# Replacements in a nanobody against a Legionella BRCT domain-containing protein

The target was a BRCT domain-containing protein from Legionella.

Target sequence: MVRFHLPAQKPYHTLDALEFSEKTFHLLGNFRSCKTKKEFGERIENLGGKIRGEGQTKNLNFKNTDYFVVGDNHYKEGQNGNKISRVDSYNSRHAPQEQIPKISESHCNELMEKYLQLKPK

Starting nanobody, numbered sequentially rather than by an antibody scheme: QVQLQESGGGLVQPGGSLRLSCAASGLKFSFNLVSWYRQAPGKERELVATTLFGSSEVQYADSVKGRFTISRDNAKNTVSLQMNSLKPEDTAVYYCNLSRRVFGKVEEYWGQGTQVTVSS

In silico complex, binder last:
Amino acid sequence: MVRFHLPAQKPYHTLDALEFSEKTFHLLGNFRSCKTKKEFGERIENLGGKIRGEGQTKNLNFKNTDYFVVGDNHYKEGQNGNKISRVDSYNSRHAPQEQIPKISESHCNELMEKYLQLKPK
Amino acid sequence: QVQLQESGGGLVQPGGSLRLSCAASGLKFSFNLVSWYRQAPGKERELVATTLFGSSEVQYADSVKGRFTISRDNAKNTVSLQMNSLKPEDTAVYYCNLSRRVFGKVEEYWGQGTQVTVSS
């Protein structure tokens, strides 16, 4: 019997709040709260954010990304696991001001609800 | 216009305590990375304590671990640095720093500083 040792991933960041406007979000993996990654991205765009992680913006870009959002349904940890490991490696090598928070889809949804409650009606 | 104002500095004996506070207007600490730096005469400014863009995780310089605690009050939009077991080596001007991300770039804001003097 062969045991598989999966690489340990770093914990997700937990934020008190997130200002979505004027931020670039890179979406990784598959999302549970929406039918598609594009649909999830549109919710962020409606709050003034910019989206990466599909098509021509699929590759990681640490220079142009403010937050990574990892879908709660990230299968197999294969290609998404590799990208997550690269994000973790980048953050481990950089000062806090240069680090790029990695948040879960669930946490991102919580932050969006908080942000909507803070906006003027 | 973003403005940061430190307070709470002063003269204290070795072994004493001080609590620094930084109030912000124009930006929320809860959205951003908040740090305390200090600069002693003739030395470079050094990081003392920092949050990670609103994360509950914090980092401290080795020289202050176990003695200093950074904390945030989101309702008052203030951040504090509780400094216990103060030593003469902690004597410095302490600065509040706020870092904000804007489409991949980091914008920094600094307060004017507050003097901490630890002396007999």

All structures and effects described here were computed, and none was measured experimentally.

## Phe31Tyr + Phe53Glu + Phe103Trp

In the starting nanobody, the initial template, Phe31 lay against target Ala17, Leu18 and Glu19, and Phe53 against target Pro101. Phe103 rested on target Glu22, Lys23 and Lys50, its backbone hydrogen-bonded to Glu22 and Asp66. The predicted effect of replacing all three was negative. Glu53 bonded to target Tyr67, but the binder shifted, losing links to target Asp66, Pro96 and Gln97. Those losses may have outweighed the gains, though no single replacement could be blamed.

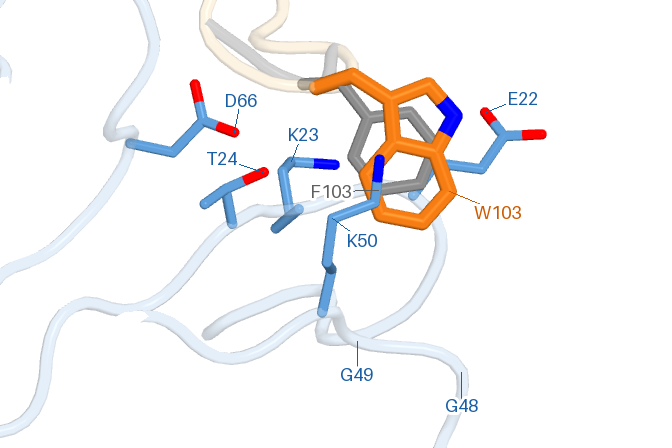
Phe103Trp near target Glu22, Lys23 and Lys50, with the old side chain gray, the new one orange and target residues blue. Here and below, any dashes link polar atoms that lie close in one sampled model; the description keeps to bonds found in a majority of the models.

## Phe31Tyr + Phe53Glu + Ser55His

The same replacements of Phe31 and Phe53 were combined with one at Ser55, a CDR2 residue that grazed target Thr14 and Leu15. This variant was computed to be strongly unfavorable. It could not be placed reliably on the target, so no contacts were available to explain the result.

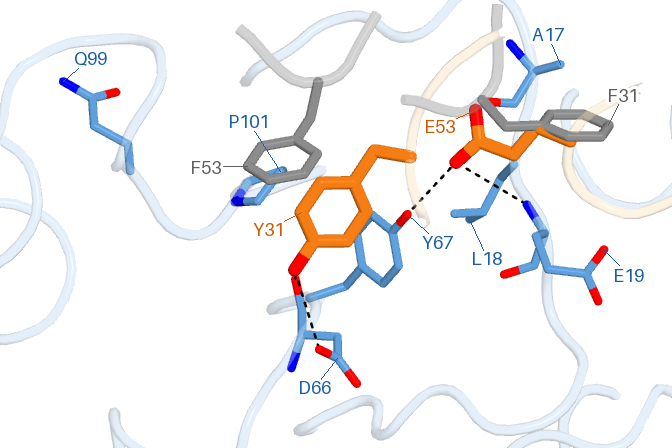
Phe31Tyr and Phe53Glu with target Ala17, Leu18, Glu19, Tyr67 and Pro101.

## Leu33Tyr + Gly54Ser + Gly104Thr

Binder Leu33 contacted the helical target residues Pro96 and Gln97, while the backbones of Gly54 and Gly104 bonded to target Asp16 and Asp66, respectively. The predicted effect was strongly negative, and no dependable binding geometry emerged. A bulky ring at position 33 or a branched side chain at 104 could have crowded the interface, but these possibilities were not separated.

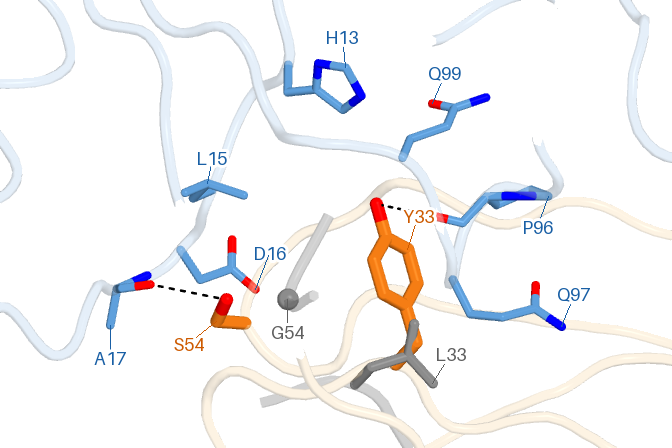
Leu33Tyr and Gly54Ser with target Asp16, Pro96 and Gln97.

## Thr50Ser + Ser99Gly + Phe103Ala

Three binder side chains were shortened: Thr50, which touched target Pro96; Ser99, which brushed target Gln97; and Phe103, which covered target Glu22, Lys23 and Lys50. The combination was computed to be highly unfavorable and left the binder's position uncertain. Removal of the ring at 103 was a plausible cause, since the hydrocarbon stems of lysine and glutamate offer a surface for aromatic packing.

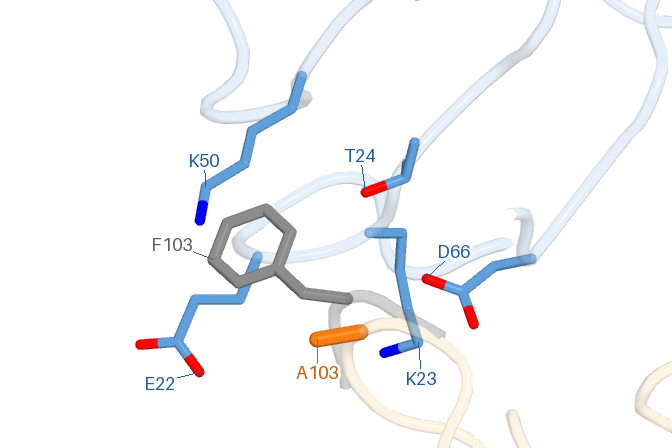
Phe103Ala with target Glu22, Lys23, Lys50 and Asp66.

## Phe103Val + Gly104Pro + Val106Ala

Within CDR3, Phe103 and Gly104 both made backbone hydrogen bonds to target Asp66, and Val106 had marginal contact with target Gln97. A large negative effect was predicted, with no well-defined complex. Valine offers less packing surface than phenylalanine, and proline lacks a backbone amide hydrogen, so either might have loosened the loop.

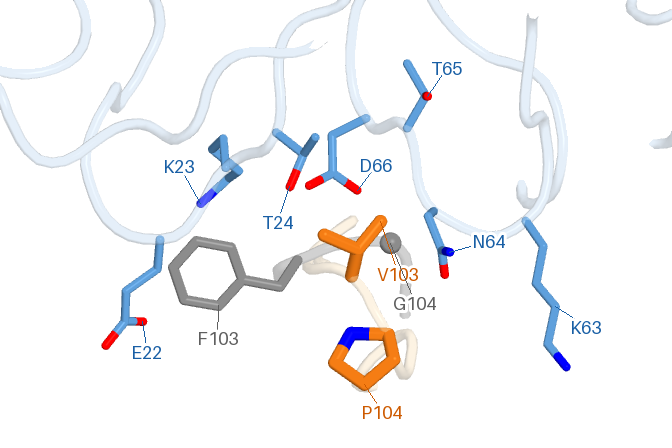
Phe103Val and Gly104Pro, laid onto the template's pose, near target Glu22, Lys23 and Asp66.

## Ser30Gly + Gly54Asn + Arg100Lys

Binder Ser30 lightly touched target Asp16 and Ala17, Gly54 shared a backbone bond with target Asp16, and Arg100 formed salt bridges with target Glu19 and Glu22. The predicted effect was about neutral, and the template was retained. Asn54 kept the backbone bond, packed against target Leu15 and bonded to the Ala17 backbone, whereas Lys100 formed neither salt bridge. Gains in one loop may have offset losses in the other.

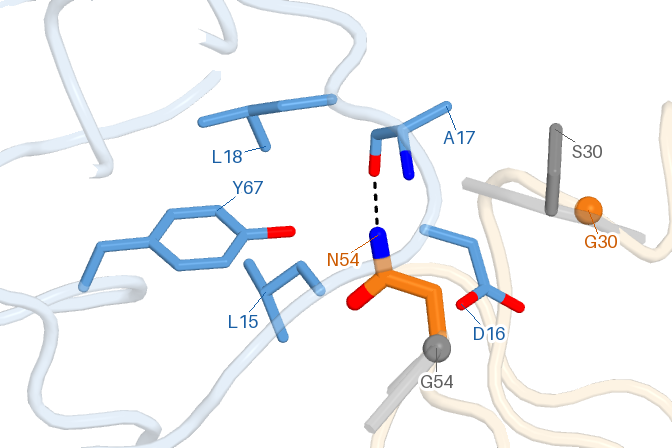
Gly54Asn and Ser30Gly with target Leu15, Asp16 and Ala17.

## Leu52Met + Gly54Asn + Phe103Trp

This variant altered Leu52, which lay on target Pro96, together with Gly54 beside target Asp16 and Phe103 on the target's Glu22, Lys23 and Lys50. It was computed to be favorable and became the template. Met52 and Trp103 preserved their predecessors' contacts, and Asn54 again reached target Leu15 and Ala17, now with binder Arg100 still present. The added contacts or a broader ring may have helped, but the contributions were not isolated.

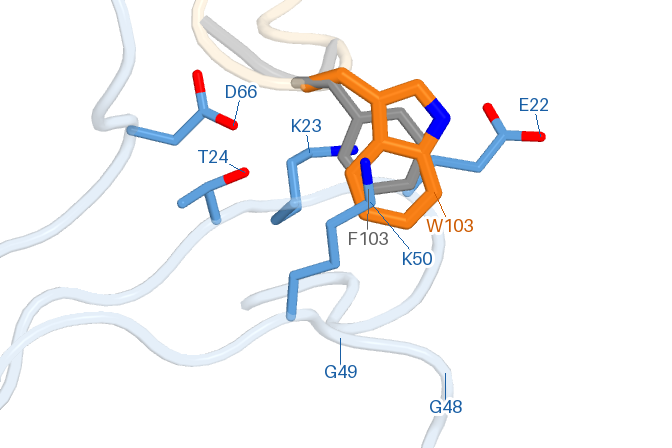
Phe103Trp with target Glu22, Lys23, Lys50 and Asp66.

## Phe31Tyr

Binder Phe31, which sat on the target loop from Ala17 to Glu19, was replaced alone. Essentially no change was predicted, and the replacement was not kept. Tyr31 held the same contacts and also reached target Tyr115, while binder Phe53 and Asn74 gained bonds to target Asp16. The ring common to both residues apparently supplied what this site needed.

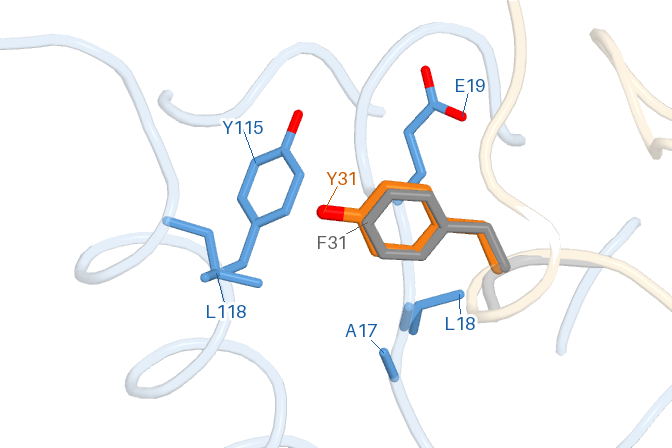
Phe31Tyr with target Ala17, Leu18, Glu19 and Tyr115.

## Ser30Leu

Ser30 in CDR1 only skimmed target Asp16 and Ala17. Leucine here had a positive predicted effect and was carried forward. Leu30 packed against target Ala17, although Asn54 lost its contact with target Leu15. The larger nonpolar side chain probably covered the alanine methyl group better than serine could.

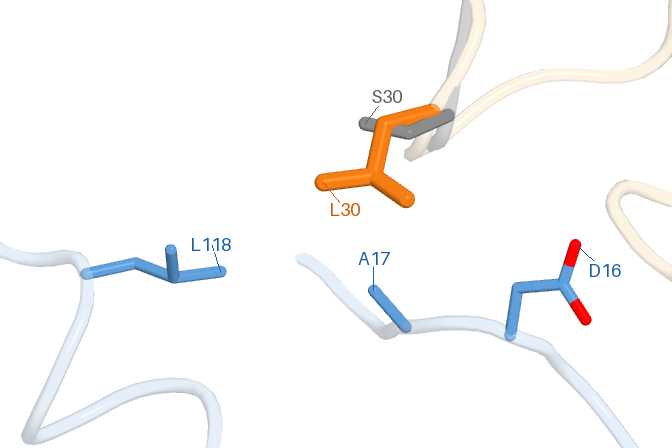
Ser30Leu with target Asp16, Ala17 and Leu118.

## Met52Ser + Ser99Thr + Arg100Tyr

In the updated template, Met52 rested on target Pro96, Ser99 just reached target Gln97, and Arg100 paired with target Glu19 and Glu22. Replacing them was computed to be very unfavorable, and no reliable arrangement of the complex was found. Loss of both the positive charge facing the glutamates and the nonpolar cover of the proline was a likely explanation.

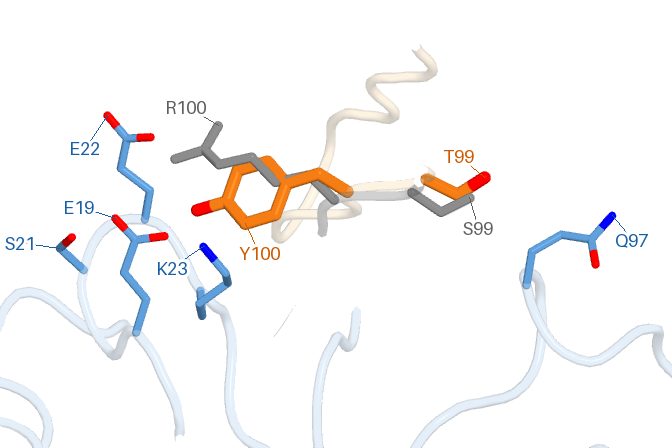
Arg100Tyr and Ser99Thr, laid onto the template's pose, near target Glu19, Glu22 and Gln97.

## Phe53Glu + Ser55His + Glu108Gln

Binder Phe53 now lay among target His13, Leu15, Gln99, Ile100 and Pro101. Ser55 grazed target Thr14 to Asp16, and Glu108 had no persistent partner. The predicted effect was positive, and all three replacements entered the template.

Glu53 packed against target Leu15 and Tyr67, hydrogen-bonded to Tyr67 and shared a backbone bond with Asp16. His55 also packed against and bonded to target Asp16, while Asn54 switched its bonds from target Asp16 and Ala17 to Thr14. This reorganized polar network probably accounted for the gain. Glu53 and His55 had fared poorly alongside Phe31Tyr in the starting nanobody, suggesting that their value depended on the surrounding sequence, perhaps on Asn54 between them.

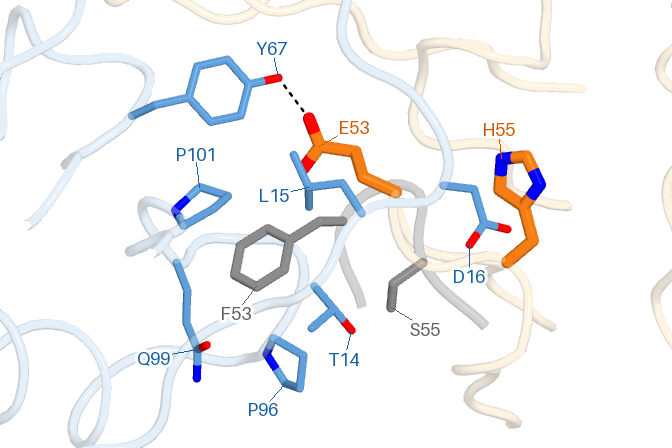
Phe53Glu and Ser55His with target Thr14, Leu15, Asp16 and Tyr67.

## Gly104Pro

The backbone of binder Gly104 was hydrogen-bonded to target Asp66. Proline at this position was by itself computed to be strongly unfavorable, leaving no credible placement of the binder. Proline cannot donate a backbone hydrogen bond and restricts loop geometry, and either property could have disrupted CDR3. It may likewise have contributed to the result of the earlier variant that contained it.

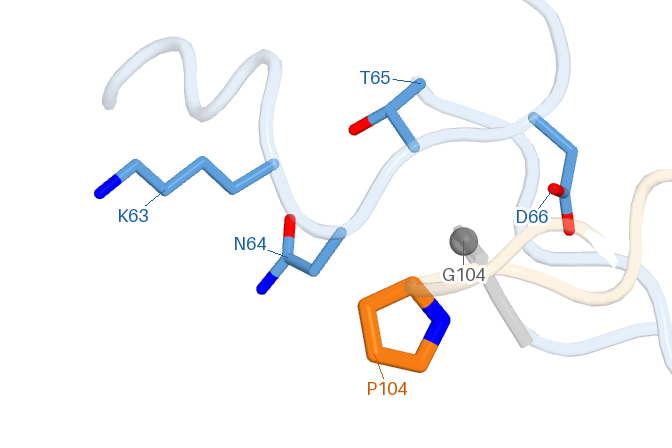
Gly104Pro, laid onto the template's pose, near target Lys63 to Asp66.

## Leu30Ile + His55Tyr + Glu57Phe

Binder Leu30 contacted target Ala17, His55 bonded to target Asp16, and Glu57 made no lasting contact. The variant had a large negative predicted effect. Ile30 still touched target Ala17 and Phe57 found no steady partner, but Tyr55 lay against target His13 and Gln99 instead of Asp16. Neighboring Glu53 and Asn54 also lost bonds to the target backbone. The contacts thus implicated position 55, although it was not tested alone.

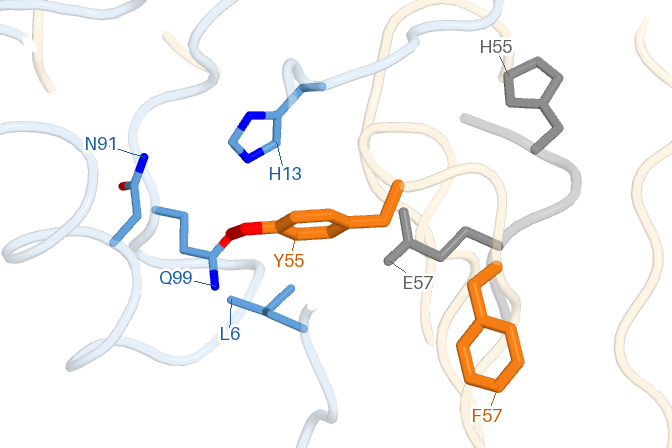
His55Tyr and Glu57Phe near target His13 and Gln99, with the template laid onto the variant's pose.

## Glu53Thr + His55Gln + Gln59Ile

Glu53 and His55 of the template together engaged target Leu15, Asp16 and Tyr67, and Gln59 leaned on target Pro96. These replacements were computed to be unfavorable. Thr53 touched target Pro101, Gln55 bonded to the target backbone at Asp16 and Ala17, and Ile59 met target Phe4, Leu6 and Pro7. The new contacts apparently did not repay the lost hydrogen bonds from Glu53 to target Tyr67 and from Asn54 to target Thr14.

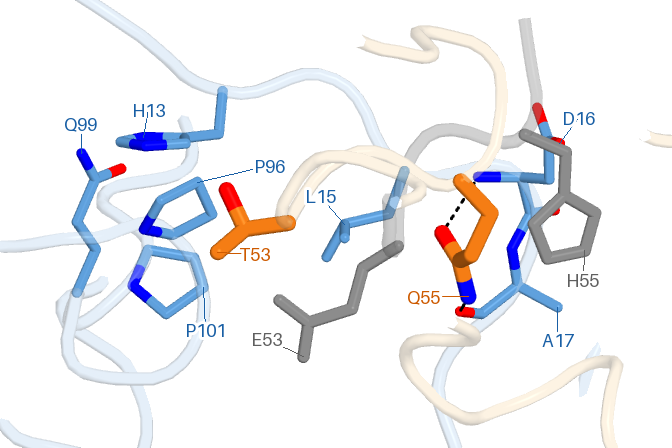
Glu53Thr and His55Gln near target Asp16, Ala17 and Pro101, with the template laid onto the variant's pose.

## Asn54Leu

Binder Asn54, which packed against and hydrogen-bonded to target Thr14, was exchanged for a nonpolar residue of similar size. The predicted effect was strongly negative. Leu54 made only glancing contact with target His13 to Leu15, the binder shifted, and Glu53 lost its backbone bond to target Asp16. The asparagine amide therefore seemed to help hold CDR2 in position.

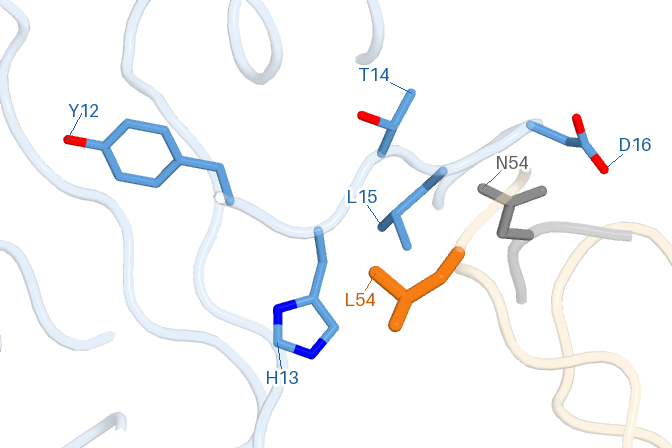
Asn54Leu with target His13, Thr14, Leu15 and Asp16.

## Asn54Trp

The same asparagine, the partner of target Thr14, was replaced with a large aromatic residue. Tryptophan was computed to be highly unfavorable. It settled against target His13 without bonding to Thr14, and binder Glu53 separated from target Leu15 and Tyr67. Extra surface evidently could not substitute for a compact polar group.

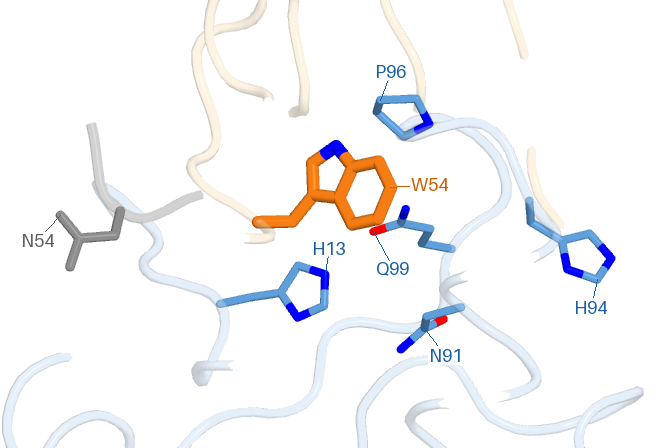
Asn54Trp near target His13, His94 and Gln99, with the template laid onto the variant's pose.

## Trp103Arg

Binder Trp103 lay across target Glu22, Lys23 and Lys50, with backbone bonds to Glu22 and Asp66. For arginine, a strongly negative effect was predicted. Arg103 kept those bonds and formed a salt bridge with target Glu22, but the packing disappeared, the binder moved, and Glu53 parted from target Tyr67. This patch probably needed a flat ring more than an ion pair, and its lysines may have repelled the added charge.

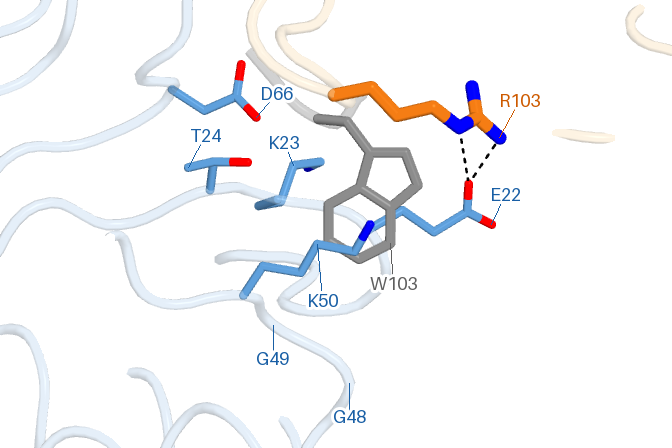
Trp103Arg with target Glu22, Lys23, Lys50 and Asp66.

## Ser30Leu + Leu52Met + Phe53Glu + Gly54Asn + Ser55His + Phe103Trp + Glu108Gln

The best design carried these accumulated replacements. It was computed to be far more favorable than the starting nanobody, and its interface was modelled with confidence.

Final sequence: QVQLQESGGGLVQPGGSLRLSCAASGLKFLFNLVSWYRQAPGKERELVATTMENHSEVQYADSVKGRFTISRDNAKNTVSLQMNSLKPEDTAVYYCNLSRRVWGKVEQYWGQGTQVTVSS

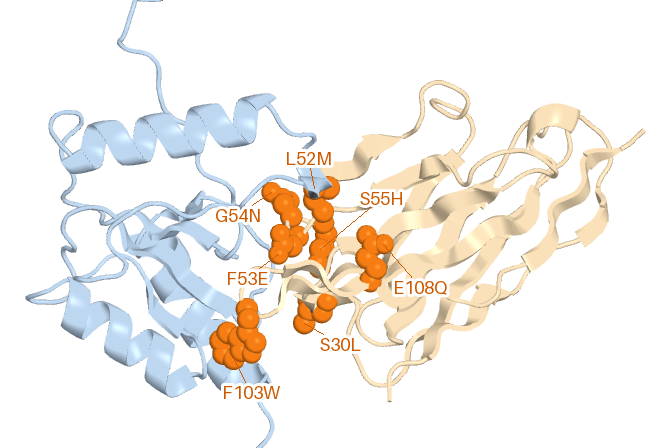
The final complex, with the target pale blue, the binder pale orange and side chains that differ from the start as orange spheres.

The predictions favored a CDR3 with an aromatic residue at 103 over target Glu22, Lys23 and Lys50, followed by Gly104 with its backbone bonded to target Asp66. Binder Arg100 faced target Glu19 and Glu22, while Arg101, never varied, lay against target Lys23, Asp66, Tyr67 and Pro101. In CDR2, they favored Glu53, Asn54 and His55 as a polar set, bonded to target Tyr67, Thr14 and Asp16, respectively. Nonpolar contacts completed the interface, with Leu30 on target Ala17, phenylalanine or tyrosine at 31 along target Ala17 to Glu19, and Met52 on target Pro96.

The predictions disfavored proline at binder position 104, arginine at 103 and large nonpolar residues at 54. With less certainty, because the replacements came in groups, they also argued against small side chains at 103 and tyrosine at 55 or 100.